Q: The target is CheW, a bacterial chemotaxis protein that links receptors to their signalling kinase. Its sequence is: MSGAEIAVASTQYLTFRLGEETFALDVAEVREILDFTTVTKVPRTPSFMRGVINLRGSVVPVMDLRLKFGMSATEQTVNSCVIVVELTIEDDQVVVGVLADAVQEVIDLEPEQVEPAPRIGTRLNMEFIVGMGKHNGGFMMILDLDKIFQSSDLATDEAA
The starting design is a 68-residue minibinder: GPSAEEAEGFLEALIEFIEEILDNGEADPERVDRLFRRARKYLYIFFGDPGSEVLEKLDRYAEAWRRR

Computed backbone of the complex, before any changes:
Amino acid sequence: MSGAEIAVASTQYLTFRLGEETFALDVAEVREILDFTTVTKVPRTPSFMRGVINLRGSVVPVMDLRLKFGMSATEQTVNSCVIVVELTIEDDQVVVGVLADAVQEVIDLEPEQVEPAPRIGTRLNMEFIVGMGKHNGGFMMILDLDKIFQSSDLATDEAA
Amino acid sequence: GPSAEEAEGFLEALIEFIEEILDNGEADPERVDRLFRRARKYLYIFFGDPGSEVLEKLDRYAEAWRRR
Repeated sequence: MSGAEIAVASTQYLTFRLGEETFALDVAEVREILDFTTVTKVPRTPSFMRGVINLRGSVVPVMDLRLKFGMSATEQTVNSCVIVVELTIEDDQVVVGVLADAVQEVIDLEPEQVEPAPRIGTRLNMEFIVGMGKHNGGFMMILDLDKIFQSSDLATDEAA
Repeated sequence: GPSAEEAEGFLEALIEFIEEILDNGEADPERVDRLFRRARKYLYIFFGDPGSEVLEKLDRYAEAWRRR
């Protein structure tokens, strides 16, 4: 078996919006969803670092994915929230938050519902994208948060 | 450069939160070590190389809490 080259079996995804675009991430990585109001703004940090939260005695940084993707900053609304995810970085489990304009639903996608992201016409770094999901006549961009948080692009974007 | 100043800003925020957590709860050695180890990992995740001055500052705060 070759891991990433094998067609993915049906996988559950949490769908959410950033602006008018629909995104998704693997439900297995999601730990909980919190109200945006729990985020404490941190000054003098990169703009996409929206802040931190105290999650039951742990410090959890929160990334503004809209800013990371070249959109305007996430606004606090009744629908906005923090999706808390657990990632494996260098064999260690790390908990981080990502902002969403709204969380929508959990869906199942069969492998044939996931297509490679187009290489032309996208503004996103293709390294961060698993693929494009097709569901109910619409498309969503499936994110690879492990690569977003493990990528030196995070630090490079900050320096530039 | 800009990333060095941003790394220091992030460090200051992490320490402020860690100290608030430890002041409002039990500051046993394992909890202190866990919180500061996590902070160190976040510095590397967000900055790649946060710089020796930033890491030394983090270590000084960790050591101060271990002695309490």
How does it sit on the target?

A: Everything here, structures and outcomes alike, comes from a structure prediction model rather than from laboratory measurement. In that model, two binder helices lie across a mostly greasy face of CheW. On helix 1, Phe10 rests on the target's Thr45, Met49 and Pro61, Ala13 on Val42, and Phe17 on Thr40, Val52, Ile53, Asn54 and Val59. Ile21 covers Asn54, Gly57 and Ser58. Glu6 meets Thr45 and Pro46, with the target's Glu158, also negative, close by.

On helix 2, Phe46 sits among the target's Phe48, Met49, Pro61, Phe149 and Leu154, and Phe47 touches Pro46. Ile45 contacts Ile89 and Val94. Tyr42 lies against Pro61 and Val94, and its side chain hydrogen-bonds to the backbone of Val95. Lys41 forms a salt bridge with the target's Asp92.

Q: Take S3I first, near the start of helix 1. How does that variant compare?

A: It is expected to hurt badly, so the starting design remains the current lead. Ser3 has no steady contact with the target, yet with Ile3 the model no longer places the binder with confidence. The contacts don't explain so large a loss from one substitution.

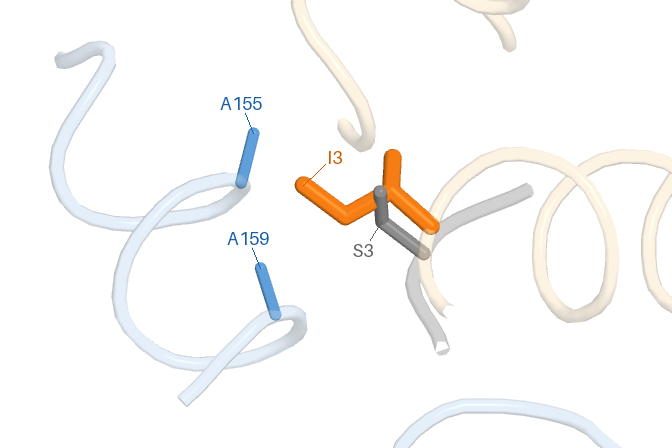
S3I laid onto the earlier design's pose, with the old side chain gray, the new one orange and the target's Ala155 and Ala159 blue. The close-ups each come from a single predicted structure, whose polar contacts are dashed; the discussion ignores those that don't recur across predictions.

Q: What about E6Q/G9A/I45L, two substitutions on helix 1 and one on helix 2?

A: A predicted gain, and this variant becomes the current lead. Gln6 keeps its contact with the target's Pro46 and now hydrogen-bonds to Glu158, where Glu6 had brought a like charge close. Ala9 rests on Arg44, which Gly9 only grazed. Leu45 trades Ile89 and Val94 for Phe149. Removing the charge clash at position 6 probably helps, but the three changes arrive together and can't be ranked.

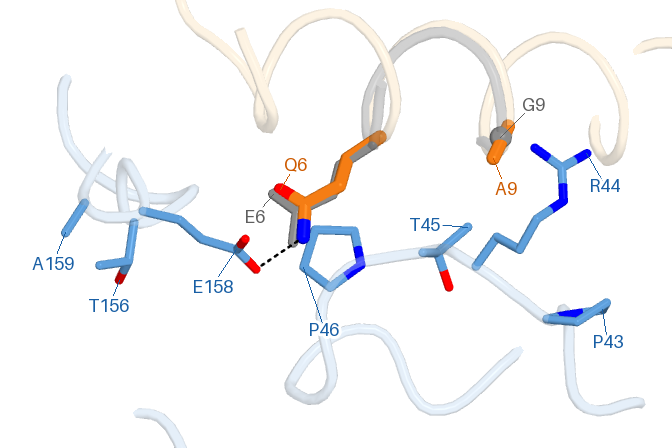
Close-up of E6Q and G9A beside the target's Arg44, Thr45, Pro46 and Glu158.

Q: And F10G/I21W/F46D, which touches both helices?

A: A large predicted loss; the lead stands. In the lead, Phe10 covers the target's Thr45, Met49 and Pro61, Ile21 covers Asn54, Gly57 and Ser58, and Phe46 fills a greasy pocket around Phe48 and Phe149. The variant has no reliable pose. A negative Asp46 among greasy residues is a likely cost, though the other two substitutions may share the blame.

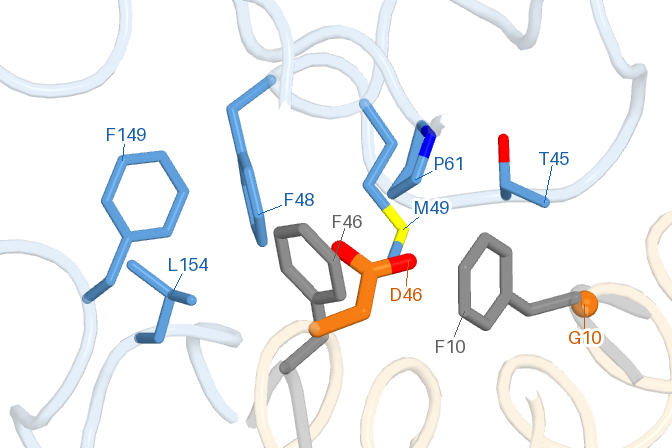
F46D and F10G laid onto the earlier design's pose, near the target's Met49, Pro61, Phe149 and Leu154.

Q: Consider P2F, in the loop before helix 1.

A: This single substitution is expected to hurt a great deal, and it is not carried forward. Pro2 only grazes the target's Glu158, and with Phe2 the predicted placement falls apart. So slight a contact doesn't account for the size of the effect.

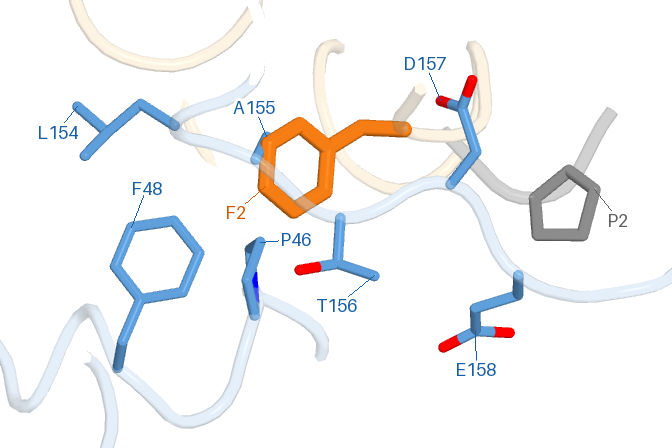
P2F laid onto the earlier design's pose, near the target's Pro46, Asp157 and Glu158.

Q: Next is F10V/A13F/F17Y, all on helix 1.

A: Another large predicted loss, leaving the lead unchanged. Phe10 and Phe17 make broad greasy contacts, while the small Ala13 sits against the target's Val42. None of these survives in a trustworthy pose. Phe13 is far bulkier than alanine and may crowd the helix off the surface, but the trio doesn't isolate it.

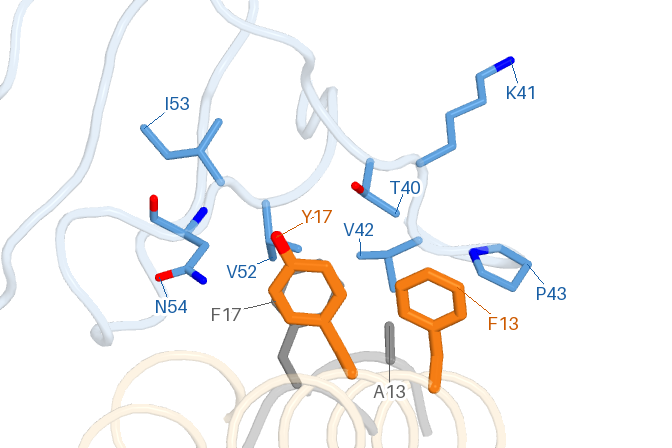
Close-up of F17Y and A13F near the target's Thr40, Val42, Val52 and Ile53.

Q: How does S3I/Q6M/Y42I fare?

A: Much worse, by prediction, so the lead is kept. Tyr42 lies on the target's Pro61, and its side chain hydrogen-bonds to the backbone of Val59 and Val95; Ile42 cannot make those bonds. Gln6 also gives up its bond to Glu158. Still, S3I is already predicted to be very harmful alone, so this variant says little about the other two.

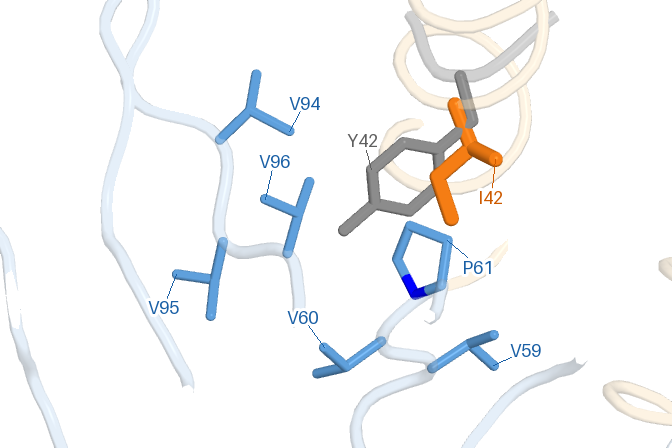
Close-up of Y42I near the target's Val59, Pro61 and Val95.

Q: What of A9G/F17Y/F46A?

A: It is expected to hurt severely, and the lead is unchanged. Ala9 touches the target's Arg44, Phe17 spans Thr40 to Val59, and Phe46 holds its greasy pocket. The model finds no dependable arrangement once all three change. Ala46 is probably too small to replace the phenylalanine ring, although the loss can't be assigned to it alone.

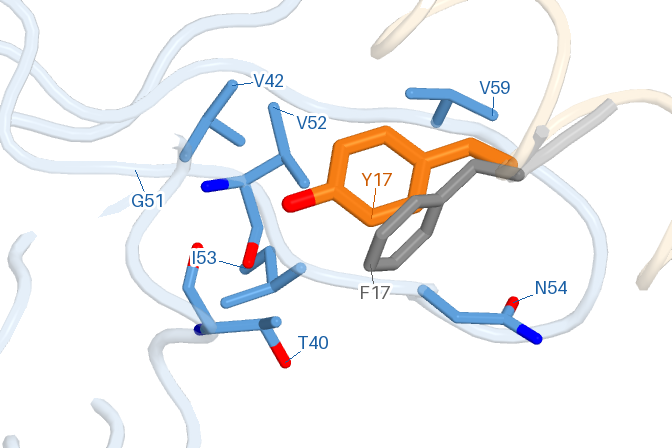
F17Y laid onto the earlier design's pose, near the target's Thr40, Val52, Ile53 and Val59.

Q: Then I18M/I21F/F46M, which swaps one greasy side chain for another at three positions?

A: A large predicted loss again, with nothing carried forward. Ile18 merely brushes the target's Val59, but Ile21 and Phe46 both make solid contacts, and the confident pose disappears. All three newcomers are still greasy, so the contacts alone don't explain why the cost is so high.

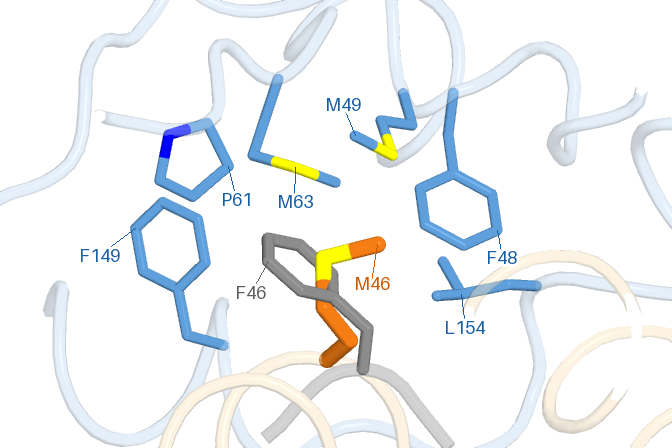
Close-up of F46M near the target's Phe48, Met49, Phe149 and Leu154.

Q: F17K/I21L/Y42R puts two positive residues at the interface. What is predicted?

A: The variant is expected to be far worse than the lead, which stays in place. Phe17 lies over the target's Val52, Ile53 and Val59, and Tyr42 over Pro61. Placing positive charge against such greasy surfaces likely costs binding in the model, where the binder now has no settled position. I21L changes at the same time, so its share is unknown.

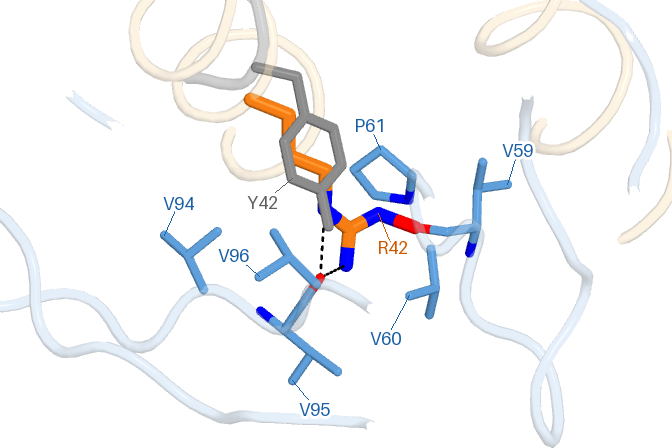
Close-up of Y42R near the target's Val59, Pro61 and Val95.

Q: Now F17L on its own, midway along helix 1.

A: A large predicted gain, and F17L joins the current lead. Leu17 keeps the target's Val52, Ile53, Asn54 and Val59 and gives up only Thr40. With a single substitution, the credit is clear. A plausible reading is that a smaller greasy side chain suits this patch better than a bulky ring.

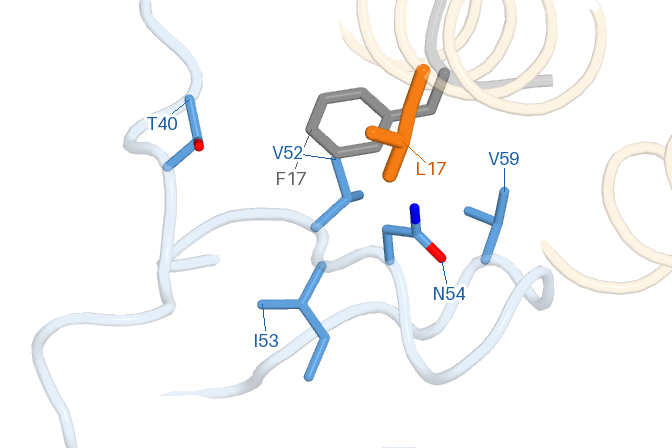
Close-up of F17L near the target's Thr40, Val52, Ile53, Asn54 and Val59.

Q: On that lead, what does Q6M/A9G/E16A do?

A: It is a predicted loss, though the binder keeps its place, and the lead holds. Met6 still touches the target's Thr45 and Pro46, and position 16 has no steady contact before or after. Gly9, however, only skims Arg44. On helix 2, Phe46 loses its backbone-to-backbone hydrogen bond with Ala155, and Phe47 loses contact with the same residue. Trimming Ala9 may weaken the fit, but the variant doesn't prove it.

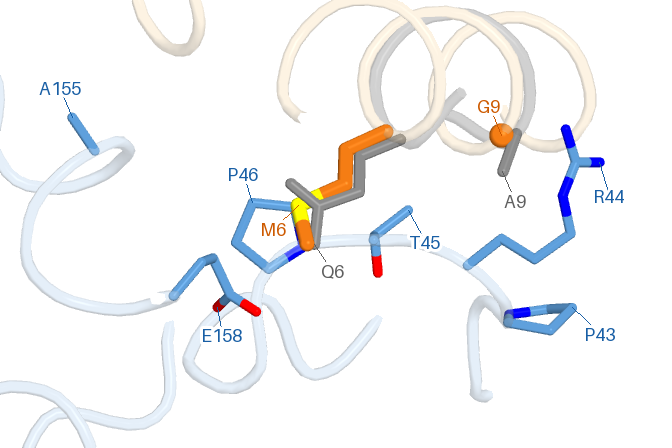
Close-up of Q6M and A9G near the target's Arg44, Thr45 and Pro46.

Q: And L17Q/R38Q/Y42F?

A: Essentially no predicted change, so the lead is retained. Gln17 keeps the target's Val52 and Ile53 and adds a side-chain hydrogen bond to the backbone of Asn54. Phe42 loses Tyr42's bonds to the backbone of Val59 and Val95 but rests on Val59 and Pro61. Position 38 makes only glancing contact either way. Elsewhere, Arg34 gains a bond to the backbone of Gly57, while Gln6 loses Thr45. Gains and losses seem to offset each other.

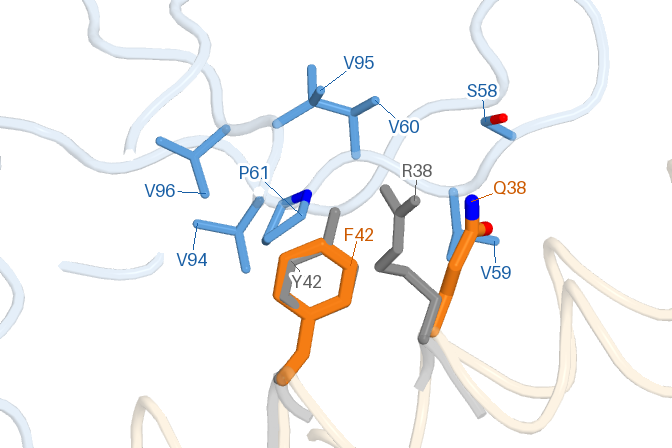
Close-up of Y42F and R38Q near the target's Ser58, Val59, Pro61 and Val95.

Q: What about L17R/I21E/F46M?

A: Much worse, by prediction; none of it is kept. Leu17 and Ile21 cover neighbouring parts of the target, including Val52, Ile53 and Asn54, and Phe46 fills its pocket. The pose is lost when they change together. Charged side chains at 17 and 21 are poor partners for greasy surface, a probable but unisolated cause.

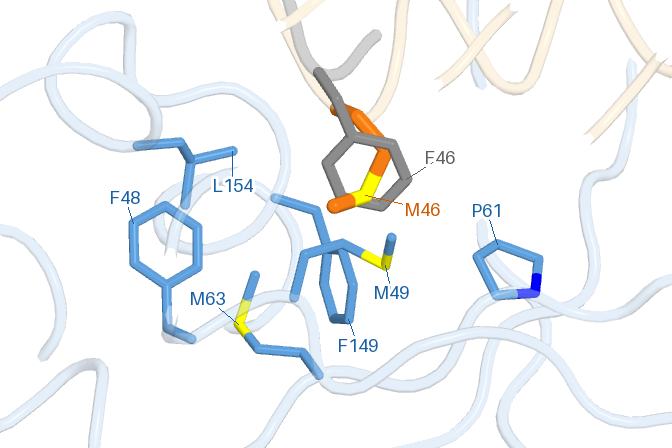
Close-up of F46M near the target's Phe48, Met49, Pro61 and Phe149.

Q: Q6D/A9L/F10A is next, on the first half of helix 1.

A: It is expected to hurt heavily, and the lead doesn't move. Gln6 touches the target's Thr45 and Pro46, Ala9 touches Arg44, and Phe10 covers Met49, Val52 and Pro61. No confident placement remains. Ala10 probably leaves much of phenylalanine's greasy contact unfilled, but Asp6 and Leu9 can't be excluded as causes.

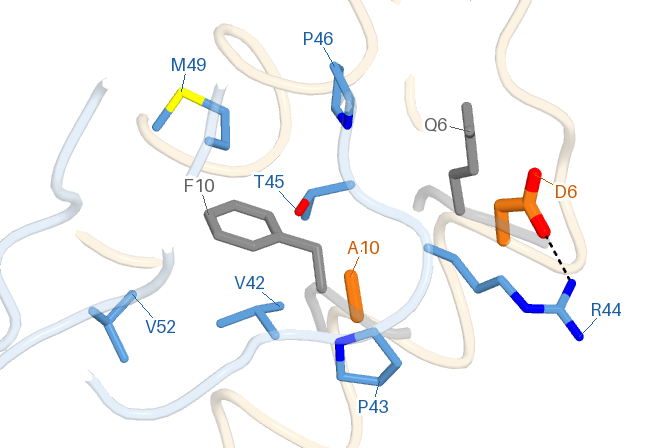
Close-up of Q6D and F10A near the target's Thr45, Pro46, Met49 and Val52.

Q: How about A13M/L17M/F46Y?

A: A large predicted loss, so the lead remains. Ala13 sits on the target's Val42, Leu17 on Val52 through Val59, and Phe46 among Phe48, Met49, Pro61 and Phe149. Tyr46 keeps a ring but adds a polar group in that greasy pocket, which may be unwelcome. The combination leaves the question open.

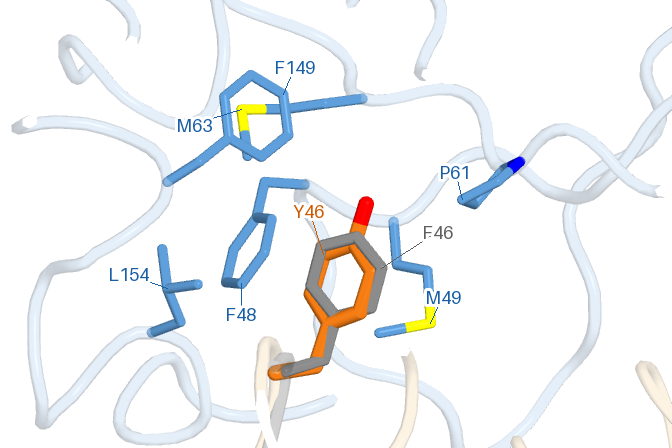
Close-up of F46Y near the target's Phe48, Met49, Pro61 and Phe149.

Q: Then A9S/L17Y/I18L, all on helix 1?

A: Far worse than the lead in the prediction, and set aside. Ala9 loses its modelled contact with the target's Arg44, and Leu17 its patch around Val52, Ile53 and Val59. Tyr17 restores a bulky ring where the smaller leucine gave a gain, so size is a reasonable suspect, with the other two changes as possible contributors.

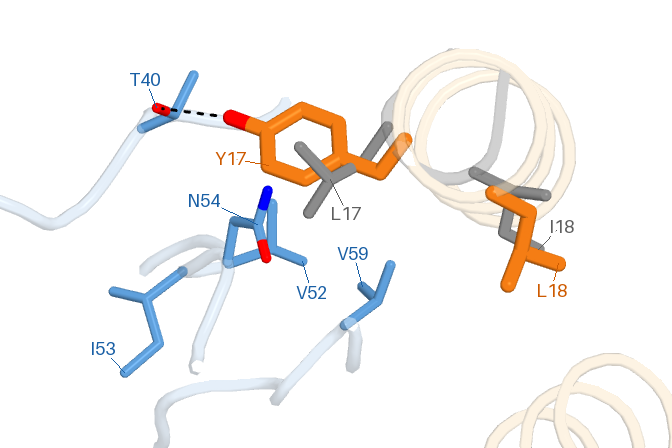
Close-up of L17Y and I18L near the target's Val52, Ile53, Asn54 and Val59.

Q: L14Q/N24Q/R38Q introduces three glutamines. What happens?

A: A predicted gain, and all three substitutions enter the current lead. Gln14 settles on the target's Val59, where Leu14 only skimmed Val52 and Val59. Position 24 has no steady contact either way, and Gln38 just grazes Ser58. Arg34, itself unchanged, now hydrogen-bonds to Ser58 and to the backbone of Gly57, while Tyr42 drops its bond to the backbone of Val59. The added polar bonds may outweigh that loss, but no single substitution earns the credit.

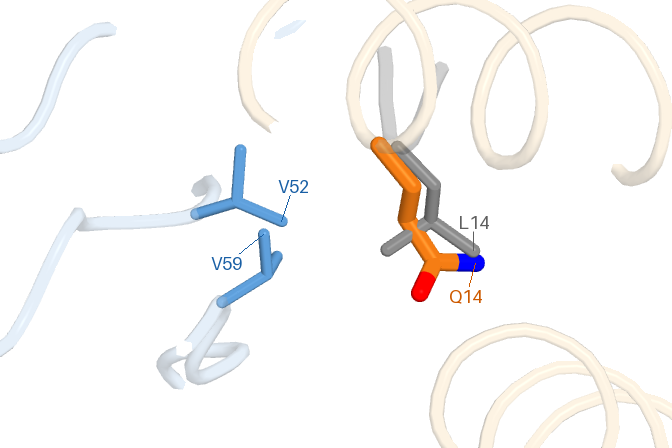
Close-up of L14Q near the target's Val52 and Val59.

Q: And G1S/A9G/Y42T on this lead?

A: It is a predicted loss, and the lead stays. Ser1, like Gly1, has no steady contact. Gly9 again only grazes the target's Arg44. Thr42 still touches Pro61 but loses the side-chain bond to the backbone of Val95, and Phe46 loses both Leu154 and its backbone-to-backbone bond with Ala155. Phe47 also leaves Ala155. Threonine is smaller than tyrosine and probably anchors helix 2 less well, though A9G may contribute.

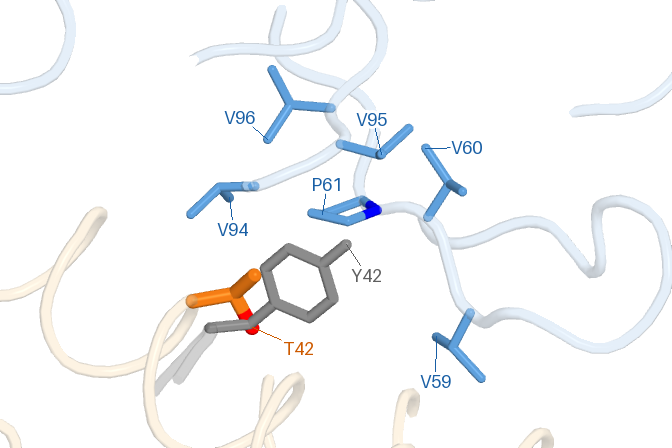
Close-up of Y42T near the target's Val59, Pro61 and Val95.

Q: What does F10W/F46Y/F47L do?

A: It is expected to hurt greatly, so the lead is again unchanged. Phe10 covers the target's Met49 and Pro61, Phe46 fills its pocket, and Phe47 touches Pro46, Met49 and Ala155. With all three altered, the model has no confident pose. Trp10 may be too large for the space phenylalanine occupies, but the contacts can't separate the three effects.

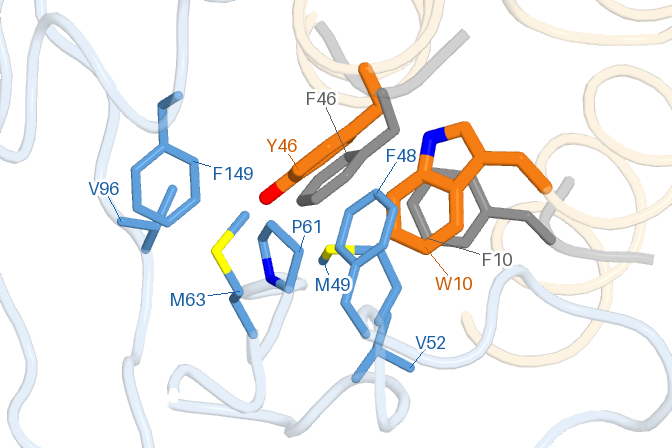
Close-up of F46Y and F10W near the target's Met49, Pro61 and Phe149.

Q: Which design is best overall?

A: The one that adds L14Q/N24Q/R38Q to the earlier E6Q/G9A/I45L and F17L. Against the starting design it is a large predicted gain, with a confident modelled interface. Its sequence is: GPSAEQAEAFLEAQIELIEEILDQGEADPERVDRLFRQARKYLYLFFGDPGSEVLEKLDRYAEAWRRR

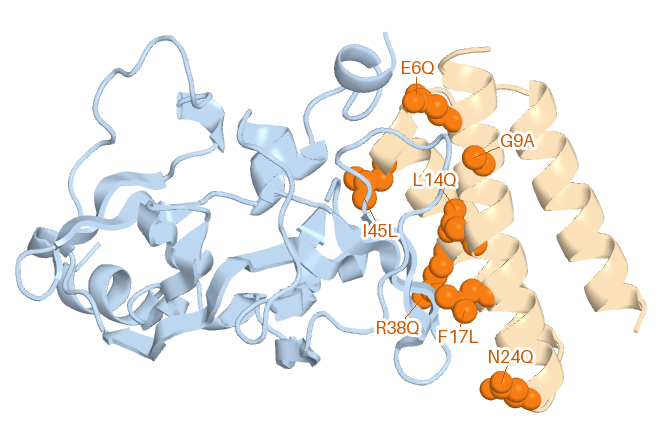
The whole final complex, with the target pale blue, the binder pale orange and the side chains that differ from the start as orange spheres.

Q: So what does this target want from a binder?

A: The predictions favor two helices that present greasy side chains to a greasy face, with a few polar contacts around it. Whether any of these designs really binds is unknown.

Position 17 gives the clearest lesson: leucine alone is a large predicted gain over phenylalanine. Glutamine is tolerated there in combination, while variants with tyrosine, lysine, arginine or methionine all fail, though always alongside other changes.

Phenylalanine is the safest choice at 10 and 46, since every variant that replaces either is much worse. At 47 it also looks worth keeping, on thinner evidence. Keep isoleucine at 21 and the small alanine at 13. All of these come from combined changes, so the individual costs are uncertain.

At 9, alanine touches the target's Arg44, and every variant returning to glycine does worse. At 6, uncharged glutamine avoids a like charge near Glu158. At 42, tyrosine combines greasy contact with a bond to the backbone of Val95; phenylalanine may pass, but threonine, isoleucine and arginine appear in losing variants.

Around the edge, Lys41 pairs with the target's Asp92, Glu5 with Arg44, and Arg34 bonds to Ser58 and the backbone of Gly57. These are sensible contacts to preserve, though none is tested directly.

What to avoid is charge facing the greasy patch and bulk at 13 or 17. Be wary, too, of greasy substitutions at 2 and 3: P2F and S3I are each predicted to be very harmful alone, for reasons the contacts don't reveal.